# Varying a nanobody against a Vibrio chalcone isomerase domain-containing protein

Target, a chalcone isomerase domain-containing protein from Vibrio (possibly one domain of it): MSWFVFDIYDSKLVTPNGEFEVNADVTPHPLALEIRYLRDISREDLLSATEEQWQKMGITAKKPWRDSLELIFPNIKKGDKLTYITDGEKGRLLFIRHDSDKAEVAGDVADQELNDAFLAIWLSPKTQYPSLRAKLIGWNQ

Starting nanobody, numbered sequentially along the chain: QVQLQESGGGLVQAGGSLRLSCAASGSPVSDYMTTWYRQAPGKQREWVATMYESDVSLYASSVEGRFTLSRDNAKNTVYLQMNSLKPEDTAVYYCNLATSSSSYWGQGTQVTVSS

The two are predicted to dock like this:
């Protein structure tokens, strides 16, 4: 879905060494991926877009993955921010409403395969958004 | 420019506690993602815990439930409270402060847990 790319223009990637290792898996070290949305997006649309990107990348979604994301994805209003923090094996999704400065924990991803598959959308060499990936990992300064 | 000073390491008996400090100067710690790593002799550096800017934390499974991150903005310091210490926790502990464009490291503080 084209809105997925345009809705995250203000994204940034934070890593402990200030760089992203391109020769490791998609989550080779702790990172935080911040996504600020530029329009309203329903939880169902977030979930459908995620599954669509997996299909385009050749990632076979598993039933528990959908159930897990369905429990933690929020309905998005314009300006809301999602932040995903990961150690490379598991992750935690934070939600910050556009009219608030308080982060809420939306939920946890305990499954390493799901953690990798979720982040692959932005960080895999197979991403459908190679220009966004290049920006996030610092190739385009 | 940000400078970091770790402290609070030392020798402790198994089952004991230590509190590590990462004191910063030059910029507020609240502007950074704070990460603790540790490295034992002859081993690769191991991630321990991360606190994001919003005070939400994530812990390695080997330390979860025993270690706790906290921040004191008045002292510009991040703490790692380490309880129920085990000999396997013996390492040099390093603090890192990072944004999307910068990364700063301390010199490390030694923690030794005797059996």
């Amino acid at each position: 879905m084209s809105w997925f790319v345009f809705d995250i223009y203000d994204s940034k990637l934070v890593t402990p060494n200030g760089e992203f290792e391109v020769n490791a898996d998609v989550t080779p070290h702790p990172l935080a991926l911040e996504i600020r949305y530029l329009r309203d997006i329903s939880r169902e649309d977030l979930l459908s877009a995620t599954e669509e990107q997996w299909q385009k990348m050749g990632i076979t979604a598993k039933k528990p993955w959908r159930d897990s994301l369905e429990l933690i994805f929020p309905n998005i209003k314009k300006g809301d921010k999602l932040t995903y923090i990961t150690d490379g094996e598991k992750g935690r999704l934070l939600f910050i409403r556009h009219d608030s400065d308080k982060a809420e924990v939306a939920g946890d991803v305990a499954d390493q395969e799901l953690n990798d598959a979720f982040l692959a959308i932005w960080l895999s060499p197979k991403t459908q958004y190679p220009s966004l990936r290049a920006k996030l990992i610092g190739w385009n300064q | 420019q940000v400078q970091l000073q770790e402290s609070g390491g030392g020798l402790v008996q198994a089952g004991g506690s230590l509190r590590l400090s990462c004191a910063a100067s030059g910029s507020p710690v609240s502007d950074y993602m704070t990460t603790w790593y540790r490295q034992a002799p002859g081993k690769q550096r191991e991630w321990v815990a991360t606190m994001y800017e919003s005070d939400v934390s994530l812990y390695a499974s080997s330390v979860e439930g025993r270690f706790t991150l906290s921040r004191d903005n008045a002292k510009n310091t991040v703490y790692l409270q380490m309880n129920s210490l085990k000999p396997e926790d013996t390492a040099v502990y390093y603090c890192n402060l990072a944004t999307s464009s910068s990364s700063y490291w301390g010199q490390g503080t030694q923690v030794t847990v005797s059996s």

All structures, and each change's effect on binding, were computed rather than measured.

## The CDR2 and CDR3 contacts

The first variant combined L58->A and S100->I in the binder. L58 had rested against target I85, T86 and D87, and S100 against target K12. The pair was predicted to destabilize the complex severely. No reliable binding arrangement emerged, so contacts could not show which swap was responsible.

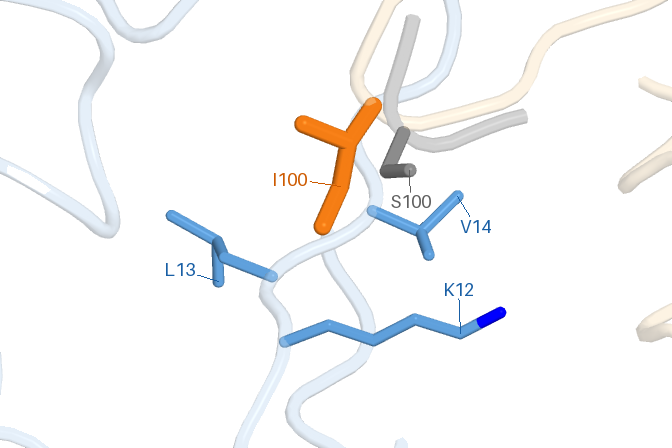
The binder's S100->I swap near target K12, L13 and V14, with the old side chain gray, the new one orange and target residues blue. Throughout, dashed lines are the polar contacts of just the one model drawn; the text goes by what most predictions agree on, which may be fewer bonds.

## Around target P16, P30 and I85

T50->L replaced a CDR2 threonine that only grazed target P30. This variant was expected to be a stronger binder than the start and became the best design so far. Leucine settled against target P30 and I85, probably filling a nonpolar space that threonine left open. Elsewhere, binder Y52 and A98 lost packing against target E34 and P16, respectively.

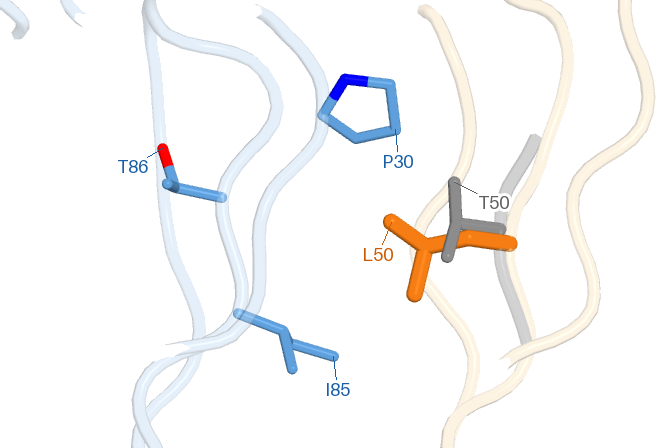
T50->L beside target P30, I85 and T86.

In CDR1, M33->I changed a residue lying against target V14 and P16. The swap was predicted to destabilize the complex and was dropped. Isoleucine kept V14 but lost P16, suggesting that the longer, flexible methionine spanned this patch better. Binder Y52 gained contacts with target E34 and T83, while binder V56 lost target R92.

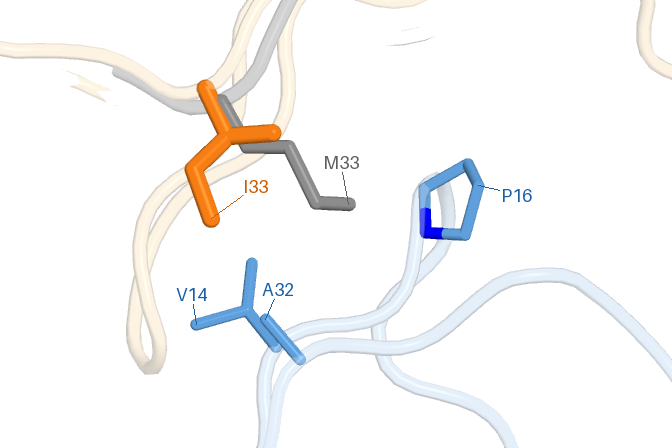
M33->I with target V14, P16 and A32.

L50->I exchanged the leucine touching target P30 and I85 for its isomer. A weaker binder was expected, so leucine stayed. Isoleucine met the same partners. Binder T35 lost target P16, while binder A98 gained it and binder S103 gained target N17. These contacts did not clearly explain the result, though branching next to the backbone may have fitted poorly.

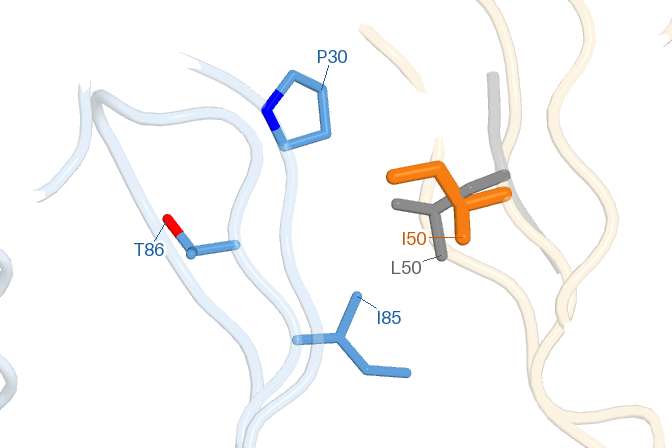
L50->I next to target P30, I85 and T86.

## CDR2 and the target's strands

S54->P altered a binder serine that brushed target L94 and A103. Predicted stability was essentially unchanged, and the swap was not kept. Proline made no lasting contact. Binder Y52 gained packing against target E34, and binder V56 lost target R92 and V105. The serine had apparently contributed little.

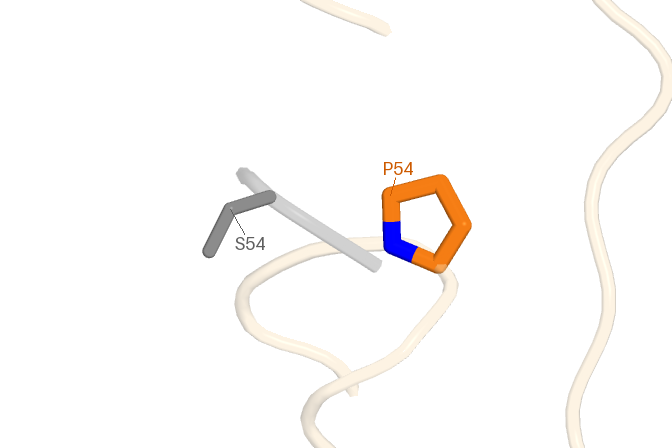
S54->P with the old binder laid onto the new pose and no target residue near enough to draw.

The next variant paired P28->T, at a CDR1 position without persistent target contact, with L50->T, at the leucine touching target P30 and I85. It was expected to bind more weakly than the best design so far and was set aside. Binder T28 also lacked a lasting contact, and T50 only skimmed target P30. The earlier single swap at position 50 made the lost leucine the likelier cause.

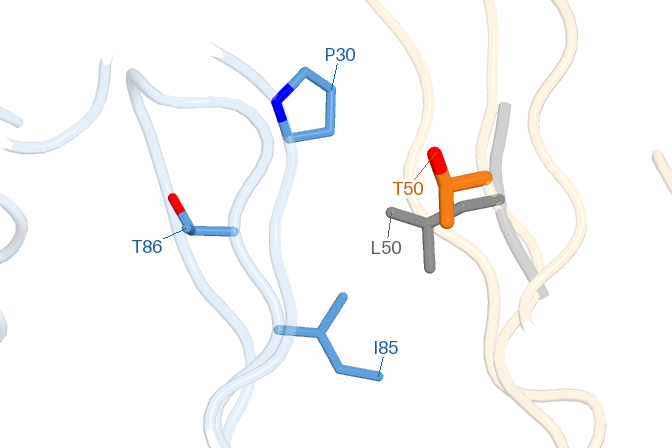
L50->T alongside target P30, I85 and T86.

Y52->F and S103->R came together. Binder Y52 had touched target A32, T83, I85 and L94 and hydrogen-bonded to E34, while binder S103 bonded to the backbone of target P16. The pair was predicted to destabilize the complex and was discarded. Phenylalanine preserved the packing but had no hydroxyl for E34. Arginine bonded to the backbone of target T15 instead and lay along P16, N17 and G18. Losing either original hydrogen bond could have mattered.

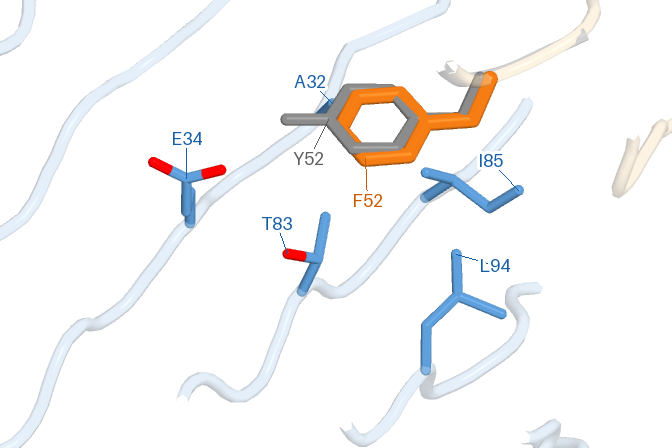
Y52->F among target A32, E34, T83, I85 and L94.

## Toward target D101 and K12

S54->R was tried with S100->N. Binder S54 had only marginal contact with target L94 and A103, and binder S100 sat against target K12. Together the swaps were predicted to stabilize the complex, and both joined L50 in the best design so far. Arginine reached target D101 and A103, hydrogen-bonding to the D101 backbone, while asparagine retained K12. Binder Y52, E53 and A98 gained packing against target E34, T83 and P16, respectively, though Y52 lost target L94. Arginine's reach was a plausible explanation, but neither swap was tested alone.

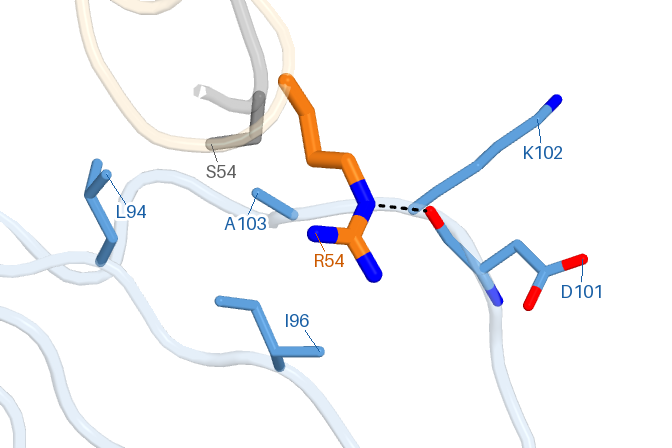
S54->R with target L94, I96, D101, K102 and A103.

Another variant combined R54->S, at the arginine contacting target D101 and A103, with T99->R, at a CDR3 residue grazing target V14 and T15. It was expected to be a weaker binder, and neither swap was retained. Serine fell short of D101, and the new arginine scarcely met V14. Binder E53 also lost its salt bridge to target K81 and its packing against T83, and binder L58 lost target K90. This supported a role for binder R54, although T99->R may have carried its own cost.

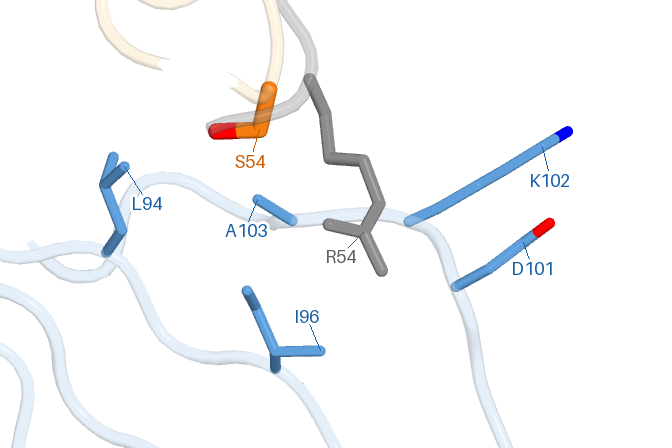
R54->S near target L94, I96, D101, K102 and A103.

## The patch at target I85 and L94

V56->L lengthened a CDR2 side chain resting against target R92 and L94. The swap was predicted to stabilize the complex and was added to the best design so far. Leucine kept both partners and reached target I85, probably covering more of this hydrophobic surface. Binder R54 also gained target L94 and I96, while binder E53 lost packing against target T83.

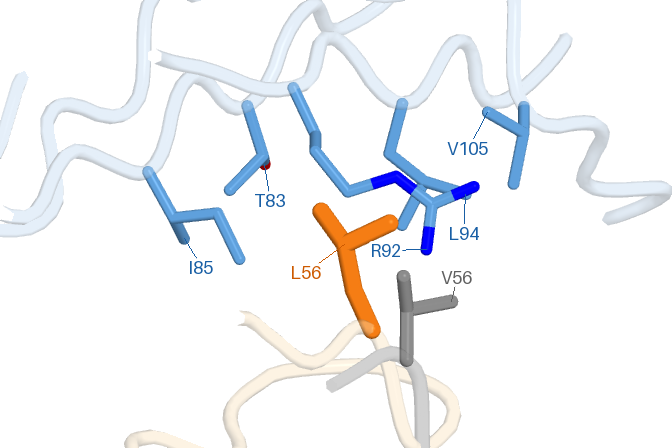
V56->L among target T83, I85, R92, L94 and V105.

Y52->V replaced the binder tyrosine that lay across target A32, E34, T83 and I85 and hydrogen-bonded to E34. Weaker binding was predicted, so tyrosine remained. Valine touched only I85, presumably too small to cover the surface beneath the ring, and its side chain could not hydrogen-bond.

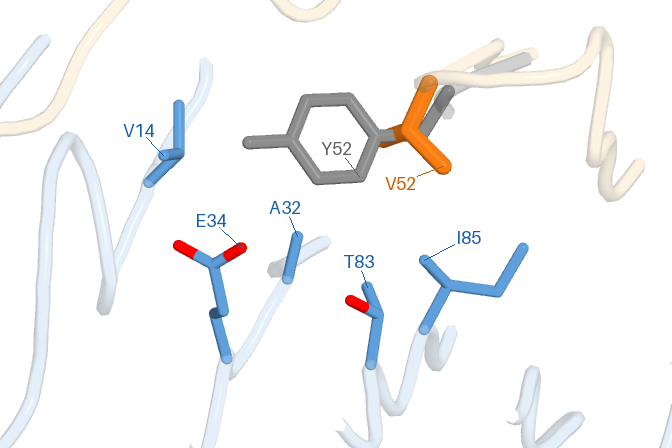
Y52->V with target V14, A32, E34, T83 and I85.

L56->I reshaped the binder side chain contacting target I85, R92 and L94. The variant was expected to be a weaker binder and was not carried forward. Its partners were unchanged, leaving the result unexplained by contacts. As at position 50, leucine's shape may have fitted better than that of its equally hydrophobic isomer.

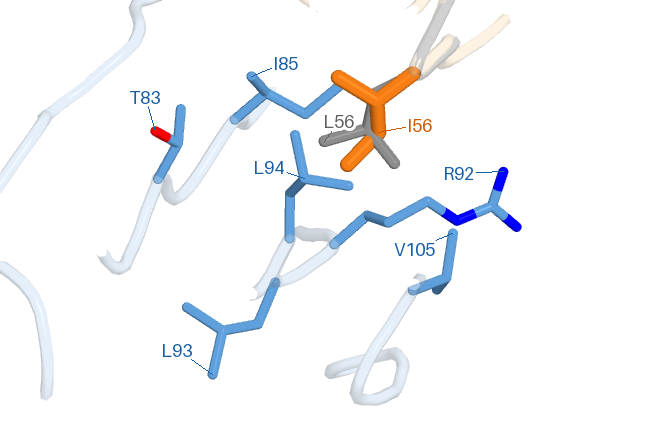
L56->I beside target T83, I85, R92, L93, L94 and V105.

## The charges at target E34 and K81

E53->A changed a CDR2 glutamate in mixed surroundings. It sat near the like-charged target E34, formed a salt bridge with target K81, hydrogen-bonded to T83 and touched L94 and I96. The swap was predicted to destabilize the complex greatly and was rejected. Alanine held no lasting contact, and binder R54 lost target L94. The glutamate's favorable interactions apparently far outweighed any repulsion from E34.

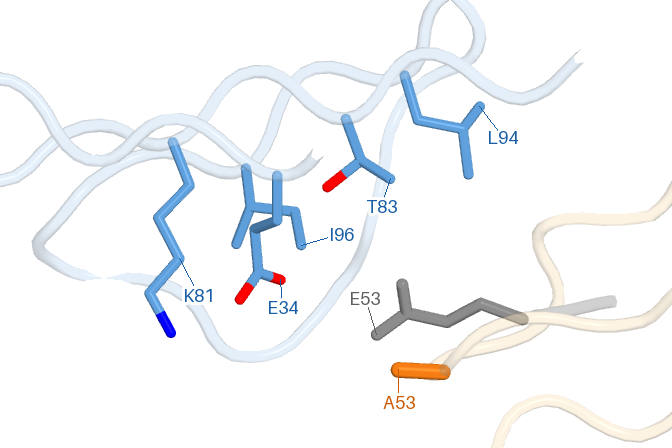
E53->A with target E34, K81, T83, L94 and I96.

E53->K reversed the charge of that same glutamate between target E34 and K81, while T99->S changed the threonine skimming target V14 and T15. A much weaker binder was expected, and both swaps were dropped. Lysine formed a salt bridge with E34 but lost the K81, T83, L94 and I96 contacts, and serine had no steady partner. The alanine result suggested that losing the glutamate's network was the main cost, though T99->S was not tested separately.

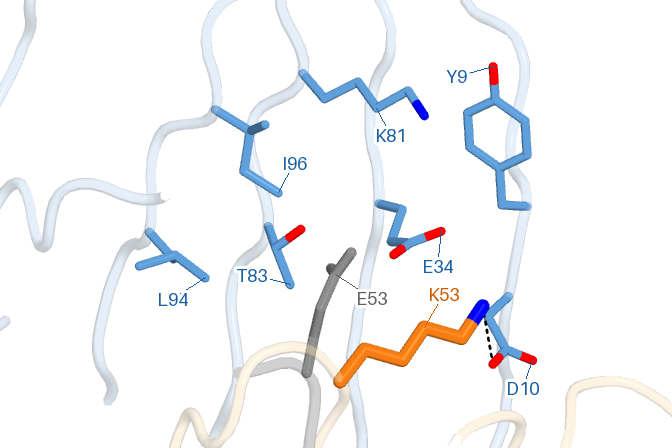
E53->K amid target residues including E34, K81, T83, L94 and I96.

## Target L94 and the P16 loop

L56->F was combined with N96->E. Binder L56 had nestled against target I85, R92 and L94, while binder N96 touched target P16 and hydrogen-bonded to its backbone. The pair was predicted to destabilize the complex sharply and was not kept. The binder could not be placed reliably, so the cause remained open. Phenylalanine may have been too bulky, or glutamate, whose side chain lacks asparagine's hydrogen-bond donor, may have suited the loop poorly.

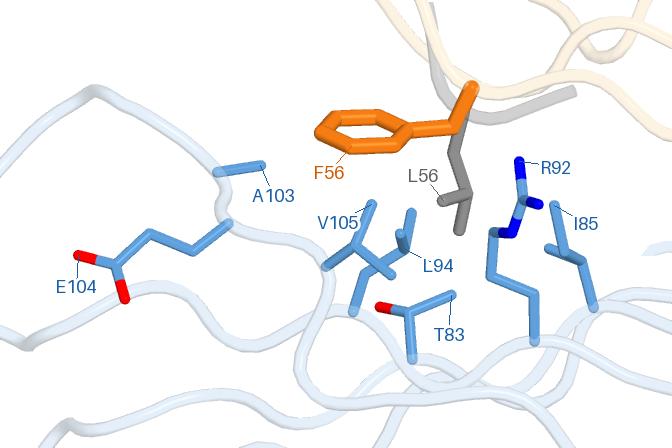
L56->F near target residues including I85, R92, L94 and V105.

## The whole interface

The best design overall carried T50->L, S54->R, V56->L and S100->N, and was expected to be a far stronger binder than the start.

Its sequence: QVQLQESGGGLVQAGGSLRLSCAASGSPVSDYMTTWYRQAPGKQREWVALMYERDLSLYASSVEGRFTLSRDNAKNTVYLQMNSLKPEDTAVYYCNLATNSSSYWGQGTQVTVSS

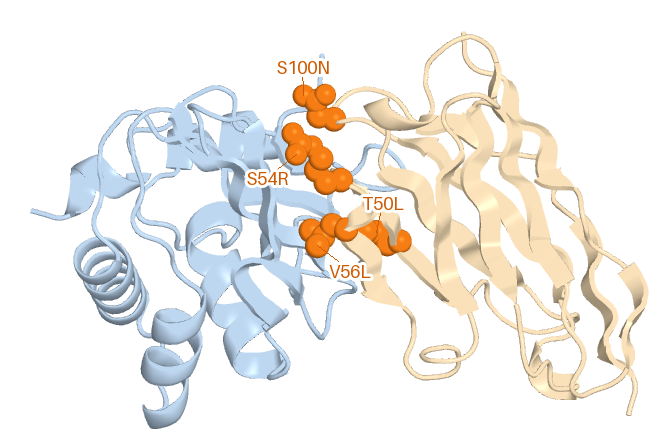
The final complex, with the target pale blue, the binder pale orange and side chains that differ from the start as orange spheres.

The predictions favored a binder whose CDR2 covered the target's strands around I85 and L94. Leucine was preferred at binder positions 50 and 56, with L58 alongside on target I85. Polar partners bordered this patch: binder Y52 supplied a ring and a hydrogen bond to target E34, and binder E53 linked target K81 and T83. Binder R54 formed a salt bridge with target D101 in the final model, although its benefit was never separated from that of N100, which met target K12 and W139.

A second patch centered on target P16, surrounded by binder M33, T35, Y37 and A98, with binder N96 and S103 hydrogen-bonding to its backbone. There the predictions favored methionine's reach over isoleucine at position 33.

They disfavored side chains branched next to the backbone at binder positions 50 and 56, a small residue at 52, and especially the loss of glutamate at 53. The pairs L58->A with S100->I and L56->F with N96->E were also strongly disfavored, though no single swap in them could be blamed.